Fitting a nanobody to an Arm DNA-binding domain

The target, an Arm DNA-binding domain-containing protein from Acetobacter, poses a problem of mixed chemistry. Its strands present aromatic and aliphatic side chains, which favor burial, alongside arginine, lysine and backbone groups, which need water or a polar partner. A binder has to cover the first kind without stranding the second.

Target sequence: MLTDTGVKTAKARDKAYRLADSEGLFIHVMPTGKKFWRMRYRSSGKEQTLTFGPSPSVSLREAQWYAR

Starting nanobody: QVQLQESGGGLVQPGGSLRLSCAASGSVERIDAMGWYRQPPGKQREWVATINRLDITTYADSVKGRFAISRDNAKNTVYLQMNDLKPEDTAVYYCNAYLLDEESWGQGTQVTVSS

Computed backbone of the complex, before any changes:
């Protein structure tokens, strides 16, 4: 489970990486330092990714609501 | 490669409306979501709205209730309906497309709200 502080303090790395929350929701941290709320979901037997918007403009609570 | 073409910007009086369009071409199957950012004069580019593959829409607080983002799946085109425009909405509006590990950007369209 993520916290507001955990998301705020996550630092960029050389490669994009993900920090998981729940229900397939994660924060995607890009090498540029940009952060996007995304969700893994399955469609047609394949795992796909859905984007909700950038952090912090989209809050943790909002992202969790969209992922339900 | 994804190319984005914005249109619909212009000059409008406060309280007026504009509809921006953004047509995507190229490798459009790679697009995860599309959206709009804006850059007000002398300020940093700021997020406005996003629409994803499931048509879930998200908005910045400053535009909620006034702006509406939508998509025409058949045309790979995203729209931003801007209502009740205010002088502080004056900016260059950029369309973007979120691909998995990168973003694609349009050239921008100027929106000016002036009395």
């Amino acid at each position: 489970m993520l916290t507001d502080t955990g998301v705020k303090t996550a630092k960029a790395r050389d490669k994009a990486y993900r920090l998981a929350d729940s229900e397939g929701l994660f924060i995607h941290v890009m090498p540029t330092g940009k952060k996007f709320w995304r969700m893994r979901y399955r469609s047609s037997g394949k795992e796909q990714t859905l984007t909700f918007g950038p952090s912090p403009s989209v809050s943790l609570r909002e992202a969790q609501w969209y992922a339900r | 490669q994804v190319q984005l073409q914005e249109s619909g910007g212009g000059l409008v009086q406060p309280g007026g409306s504009l509809r921006l369009s953004c047509a995507a071409s190229g490798s459009v199957e790679r697009i995860d979501a599309m959206g709009w950012y804006r850059q007000p004069p002398g300020k940093q580019r700021e997020w406005v709205a996003t629409i994803n593959r499931l048509d879930i829409t998200t908005y910045a607080d400053s535009v909620k209730g006034r702006f509406a983002i939508s998509r025409d799946n058949a045309k790979n085109t995203v729209y931003l309906q801007m209502n009740d425009l205010k002088p502080e909405d004056t900016a260059v509006y950029y369309c973007n497309a979120y691909l998995l590990d990168e973003e694609s950007w349009g050239q921008g369209t100027q929106v000016t709200v002036s009395s």

Residues are numbered sequentially along each chain, not by an antibody scheme. All structures and binding changes here are computed predictions, not experimental observations. Each round edits the running best, initially the starting nanobody.

Round 1. Relative to the running best, T58R is predicted to make the nanobody a much poorer binder. Its CDR2 residue T58 hydrogen-bonds to the backbone of target F52 and rests against that ring and target Y66. The variant has no reliable modelled pose, but a long, charged arginine plausibly fits badly in this aromatic patch.

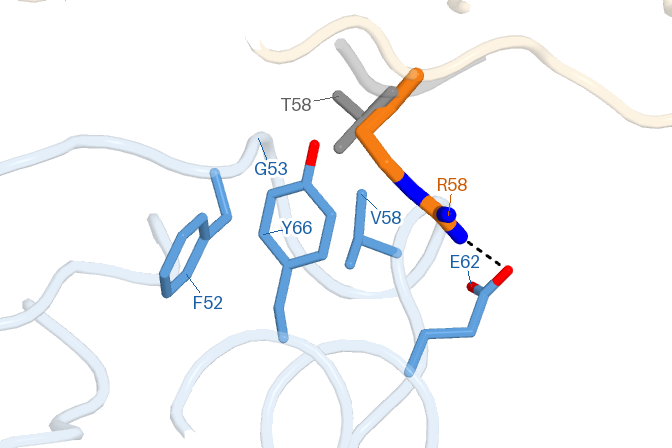
T58R near target F52 and Y66, with the old side chain gray, the new one orange and target residues blue. Throughout, dashed lines are the polar contacts of just the one model drawn; the text goes by what most predictions agree on, which may be fewer bonds.

Round 2. Judged against the running best, the E103Y variant's predicted hold on the target is looser. In CDR3, E103 forms a salt bridge with target K34. Tyrosine trades this for contact with target F36, while binder L99 gains a backbone hydrogen bond to target R38. These gains apparently do not repay the lost charge pair.

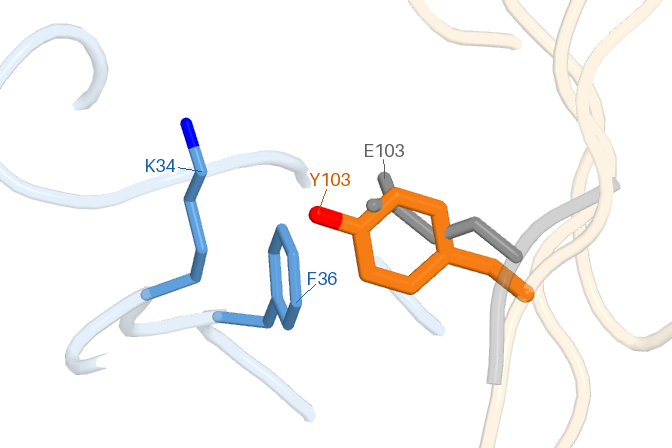
E103Y with target K34 and F36.

Round 3. I56Q is predicted to be roughly neutral for binding. The CDR2 isoleucine lies against target F52 and Y66, whereas glutamine only grazes them and target L50. Close packing here may therefore contribute little. With no gain, I56 stays.

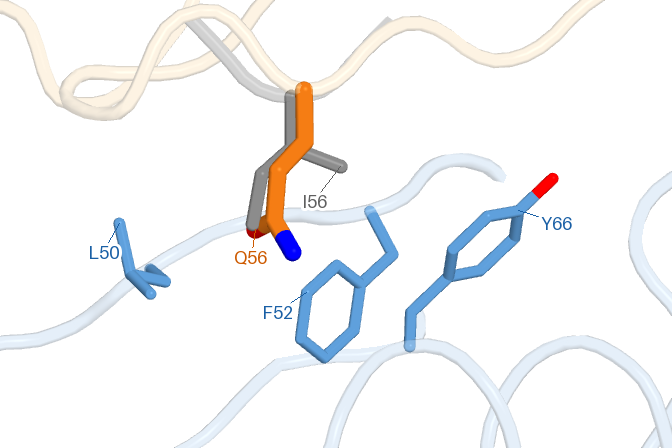
I56Q with target L50, F52 and Y66.

Round 4. If D101G is made, the nanobody is expected to bind worse. This CDR3 aspartate only brushes target M30, and glycine makes similarly faint contact with target H28 and M30. Binder E103 gains contact with target F36, but binder L100 loses its backbone hydrogen bond to target R38. Glycine's flexibility may unsettle the loop.

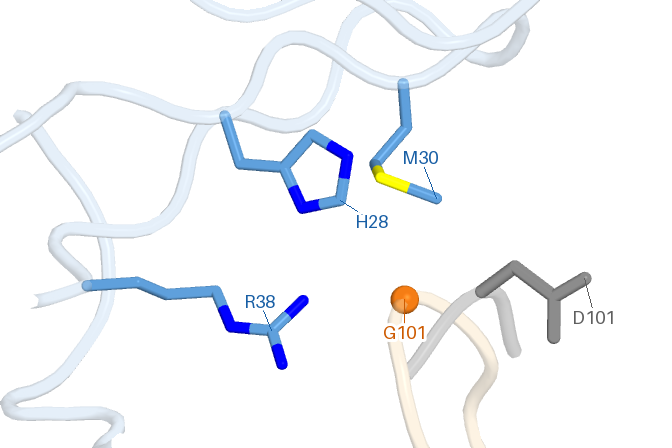
D101G with target H28, M30 and R38.

Round 5. D32Y with E103V is computed to be a large regression from the running best. In CDR1, D32 forms a salt bridge with target R38 and a hydrogen bond with target T51, while binder E103 pairs with target K34. Removing these acids could weaken the attraction to a basic surface, but no dependable pose emerges and neither edit can be singled out.

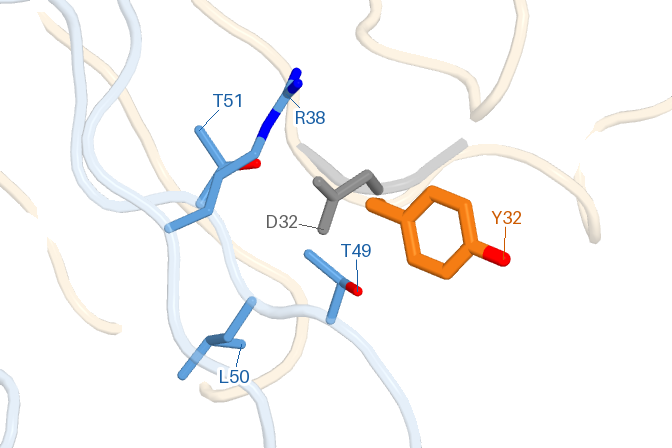
D32Y laid onto the earlier design's pose, with target R38, T49, L50 and T51.

Round 6. Relative to the running best, T58F with L99Q yields a far poorer predicted binder. L99, in CDR3, has no persistent target contact, whereas T58 sits against target F52 and Y66. A phenyl ring might crowd that spot, although the model cannot place this variant with confidence and L99Q may contribute.

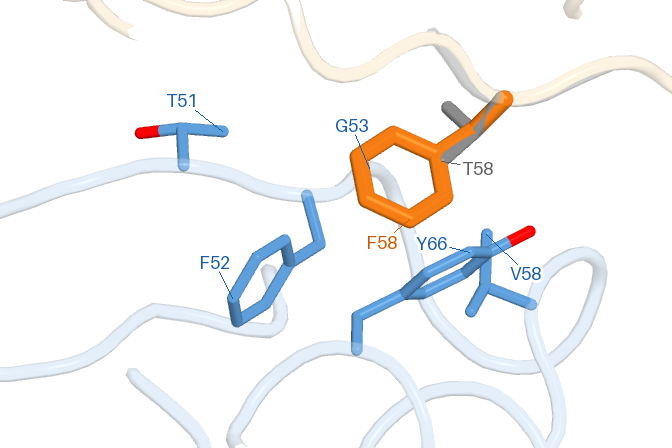
T58F laid onto the earlier design's pose, with target F52, G53 and Y66.

Round 7. Judged against the running best, the variant with D32W and L100E has a firmer modelled hold. W32 gives up aspartate's salt bridge and hydrogen bond to lie against target R38 and T49, and an indole is well suited to covering an arginine. E100 keeps leucine's backbone hydrogen bond to target R38. Elsewhere, binder T50 meets target F52, binder L54 meets target Y41, and the binder L99 backbone bonds to target R38. Broader packing may explain the gain, which belongs to the pair. Both edits are carried forward.

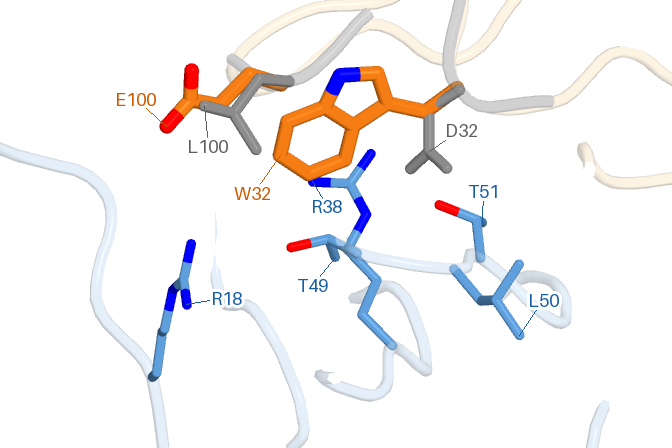
D32W and L100E with target R18, R38, T49 and T51.

Round 8. N52T with T58F is predicted to be unfavorable for binding. In CDR2, N52 contacts target L50 and hydrogen-bonds to the backbone of target T51, while threonine merely leans on T51. F58 spreads over target T51 through P54, losing its predecessor's hydrogen bond and contact with target Y66. The nanobody adopts a different pose, suggesting that the pair disturbs how CDR2 lines up with the strand.

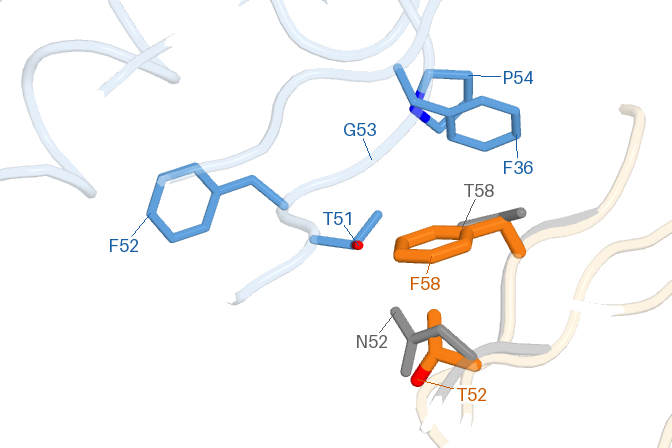
T58F and N52T with target T51, F52, G53 and P54, the old binder laid onto the new pose.

Round 9. If T50S is made, the nanobody should bind worse, according to the model. T50, in CDR2, rests against target F52, while serine scarcely reaches F52 and G53. Serine retains the hydroxyl, so this single edit suggests that threonine's methyl group supplies useful packing.

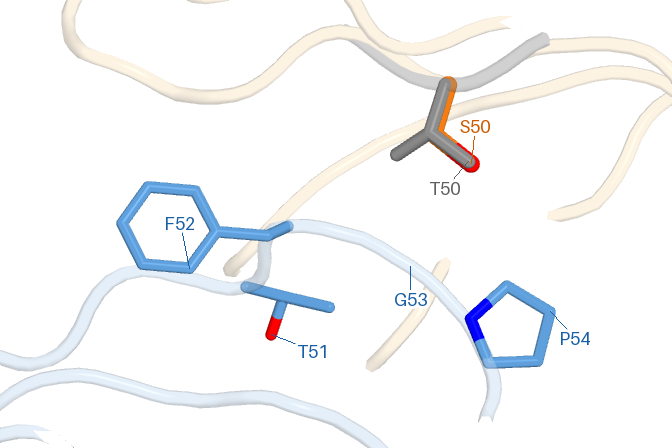
T50S with target F52 and G53.

Round 10. D101Y is a large predicted improvement on the running best. Aspartate only skims target A16, H28 and M30, whereas tyrosine settles against A16 and H28. Binder E100 also gains a salt bridge with target R18, and binder R53 a hydrogen bond to the backbone of target T49. The ring probably fills unused space and steadies the wider interface. Y101 is kept.

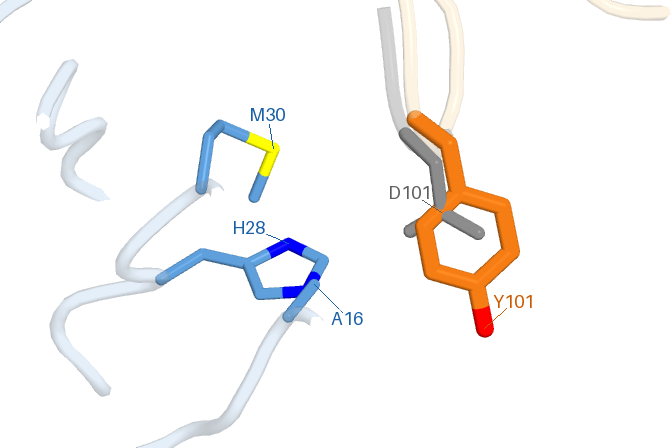
D101Y with target A16, H28 and M30.

Round 11. Relative to the running best, L99M with Y101W makes a much poorer binder in the model. M99 preserves the backbone hydrogen bond to target R38. W101 still touches target A16 but loses H28, and binder R53 loses its bond to target T49. The larger ring may fit less well than tyrosine, though methionine's effect is not separated from it.

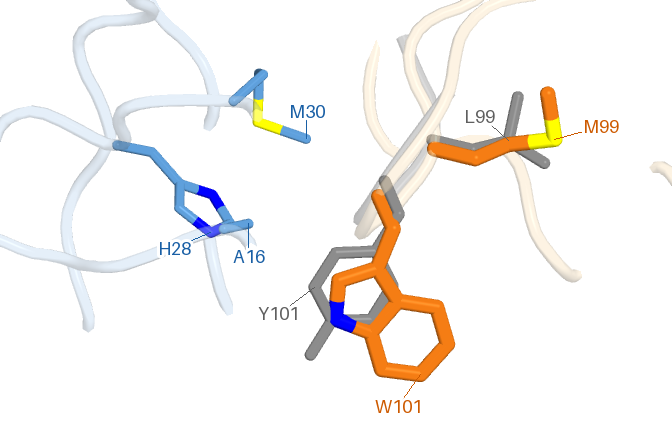
Y101W and L99M with target A16, H28 and M30.

Round 12. Judged against the running best, the variant with N52H and Y98N has a far looser predicted hold. The edits replace the asparagine that bonds to the backbone of target T51 and the CDR3 ring that covers target F36 and T51. Either change could be costly, and no trustworthy pose is available to clarify which.

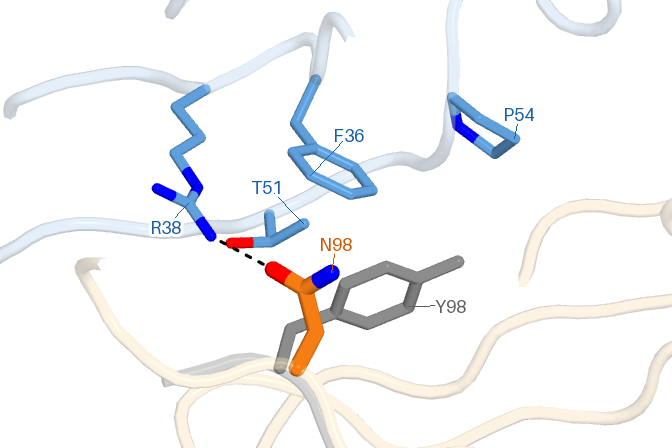
Y98N with target F36, R38, T51 and P54.

Round 13. R53H with E100I is computed to be strongly unfavorable for binding. In the running best, CDR2 residue R53 hydrogen-bonds to target Q48 and the T49 backbone, while binder E100 pairs with target R18. Histidine has less reach and isoleucine has no charge. These are plausible causes, but the variant's pose is uncertain.

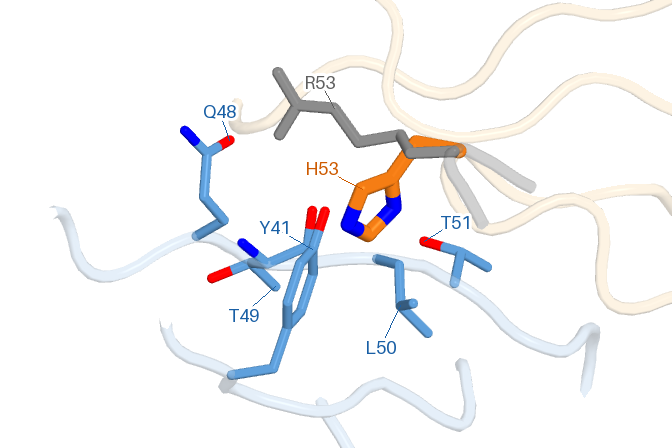
R53H laid onto the earlier design's pose, with target Y41, Q48 and T49.

Round 14. If T58D and Y98K are made, the nanobody is expected to bind much worse. Both put charge where the binder meets aromatic rings, target F52 and Y66 at position 58 and target F36 at position 98. Stripping water from those charges would probably be expensive, although no convincing pose is found.

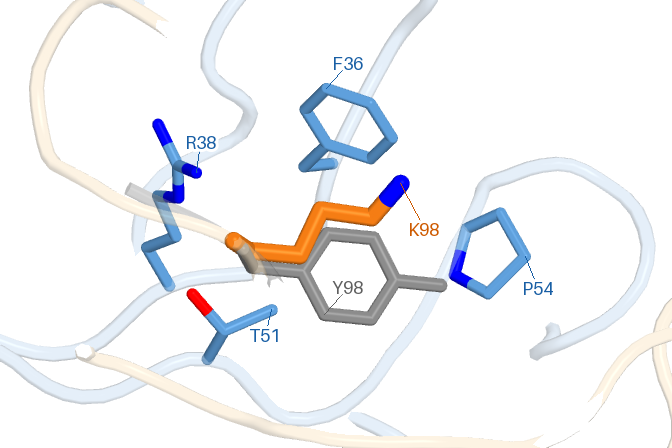
Y98K laid onto the earlier design's pose, with target F36, R38 and T51.

Round 15. A33G with T58V is a predicted improvement on the running best. Glycine gives up the CDR1 alanine's contact with target T51. Valine, shaped much like threonine, keeps the packing against target F52 and Y66 but cannot hydrogen-bond to the F52 backbone. Binder T50 now makes such a bond, which may free position 58 to be nonpolar. Neither edit is tested alone, and both are carried forward.

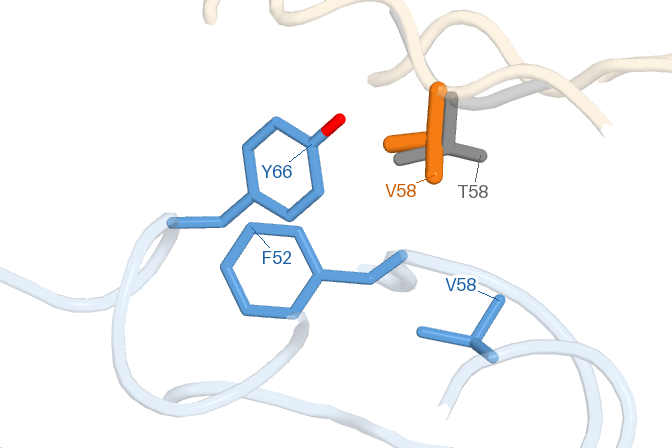
T58V with target F52, V58 and Y66.

Round 16. Relative to the running best, N52F with Y101A gives a far poorer predicted binder. The new phenylalanine contacts target F36 and T51 but lacks asparagine's hydrogen bond. A101 forms a backbone-to-backbone hydrogen bond with target A16 in place of tyrosine's packing on A16 and H28. The pose changes, perhaps because separate anchors are lost together.

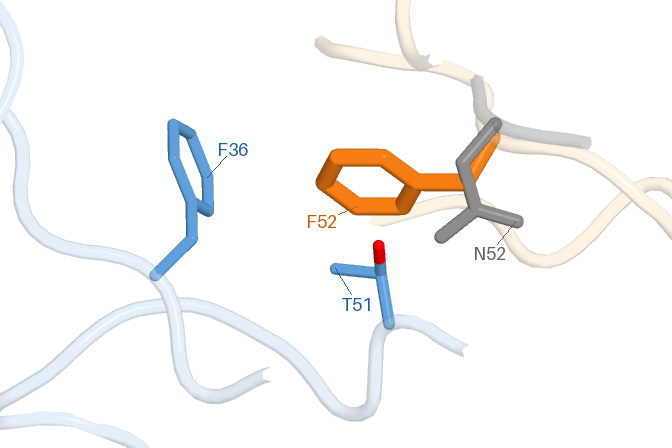
N52F with target F36 and T51, the old binder laid onto the new pose.

Round 17. Judged against the running best, the variant with T50I and R53M has a looser computed hold. I50 touches target T51, F52 and G53 but cannot hydrogen-bond to the F52 backbone. M53 loses the bond to target T49 and only brushes target Y41. Binder W32 also loses contact with target L50, and binder V58 with target F52. Added nonpolar surface seems a poor exchange for these interactions.

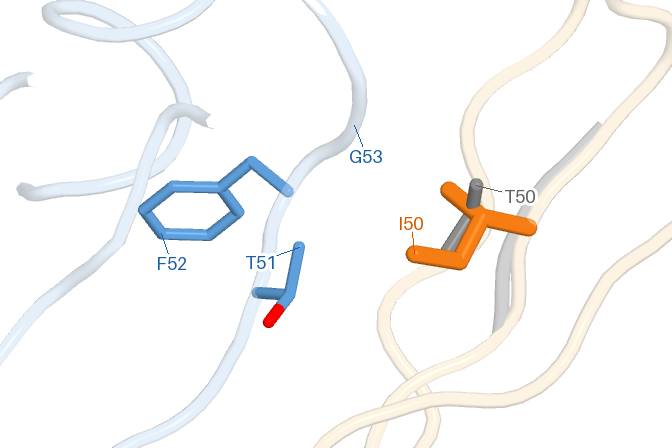
T50I with target T51, F52 and G53.

The best design overall comes from round 15. It carries D32W, A33G, T58V, L100E and D101Y, and is predicted to bind far better than the start, with a confidently modelled interface.

Final nanobody: QVQLQESGGGLVQPGGSLRLSCAASGSVERIWGMGWYRQPPGKQREWVATINRLDITVYADSVKGRFAISRDNAKNTVYLQMNDLKPEDTAVYYCNAYLEYEESWGQGTQVTVSS

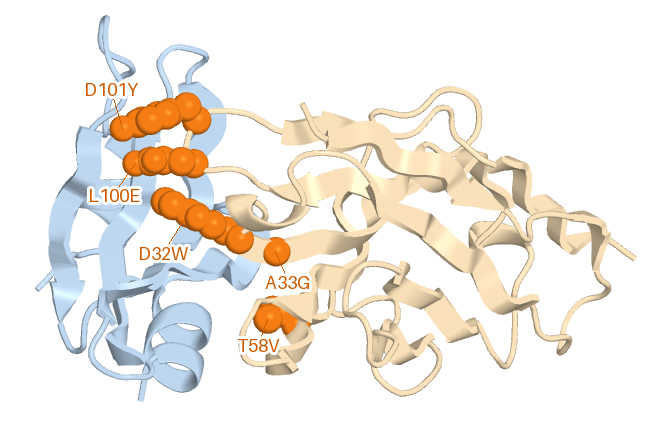
The final complex, with the target pale blue, the binder pale orange and side chains that differ from the start as orange spheres.

The predictions favor a binder that satisfies the backbone of target T49 through F52 while covering nearby side chains. Binder T50, N52 and R53 supply polar groups, and W32 adds a backbone bond and a broad ring over target R38. Compact V58, accompanied by G33, suits target F52 and Y66, while position 56 tolerates glutamine. In the framework, W47 covers target P54, S57 and V58, and K64 pairs with target E62 despite the like charge of binder D61 nearby, although none of these is tested.

In CDR3, the predictions favor tyrosine at 101 against target A16 and H28, the clearest single gain, and retaining Y98 against target F36. Glutamates at 100 and 103 meet target R18 and K34, while the backbone at 99 and 100 holds target R38. The changes to avoid are bulk or charge at 58, serine at 50 and loss of the acid at 103. Replacing N52, R53, Y98 or Y101 also looks risky, though that evidence comes only from paired edits.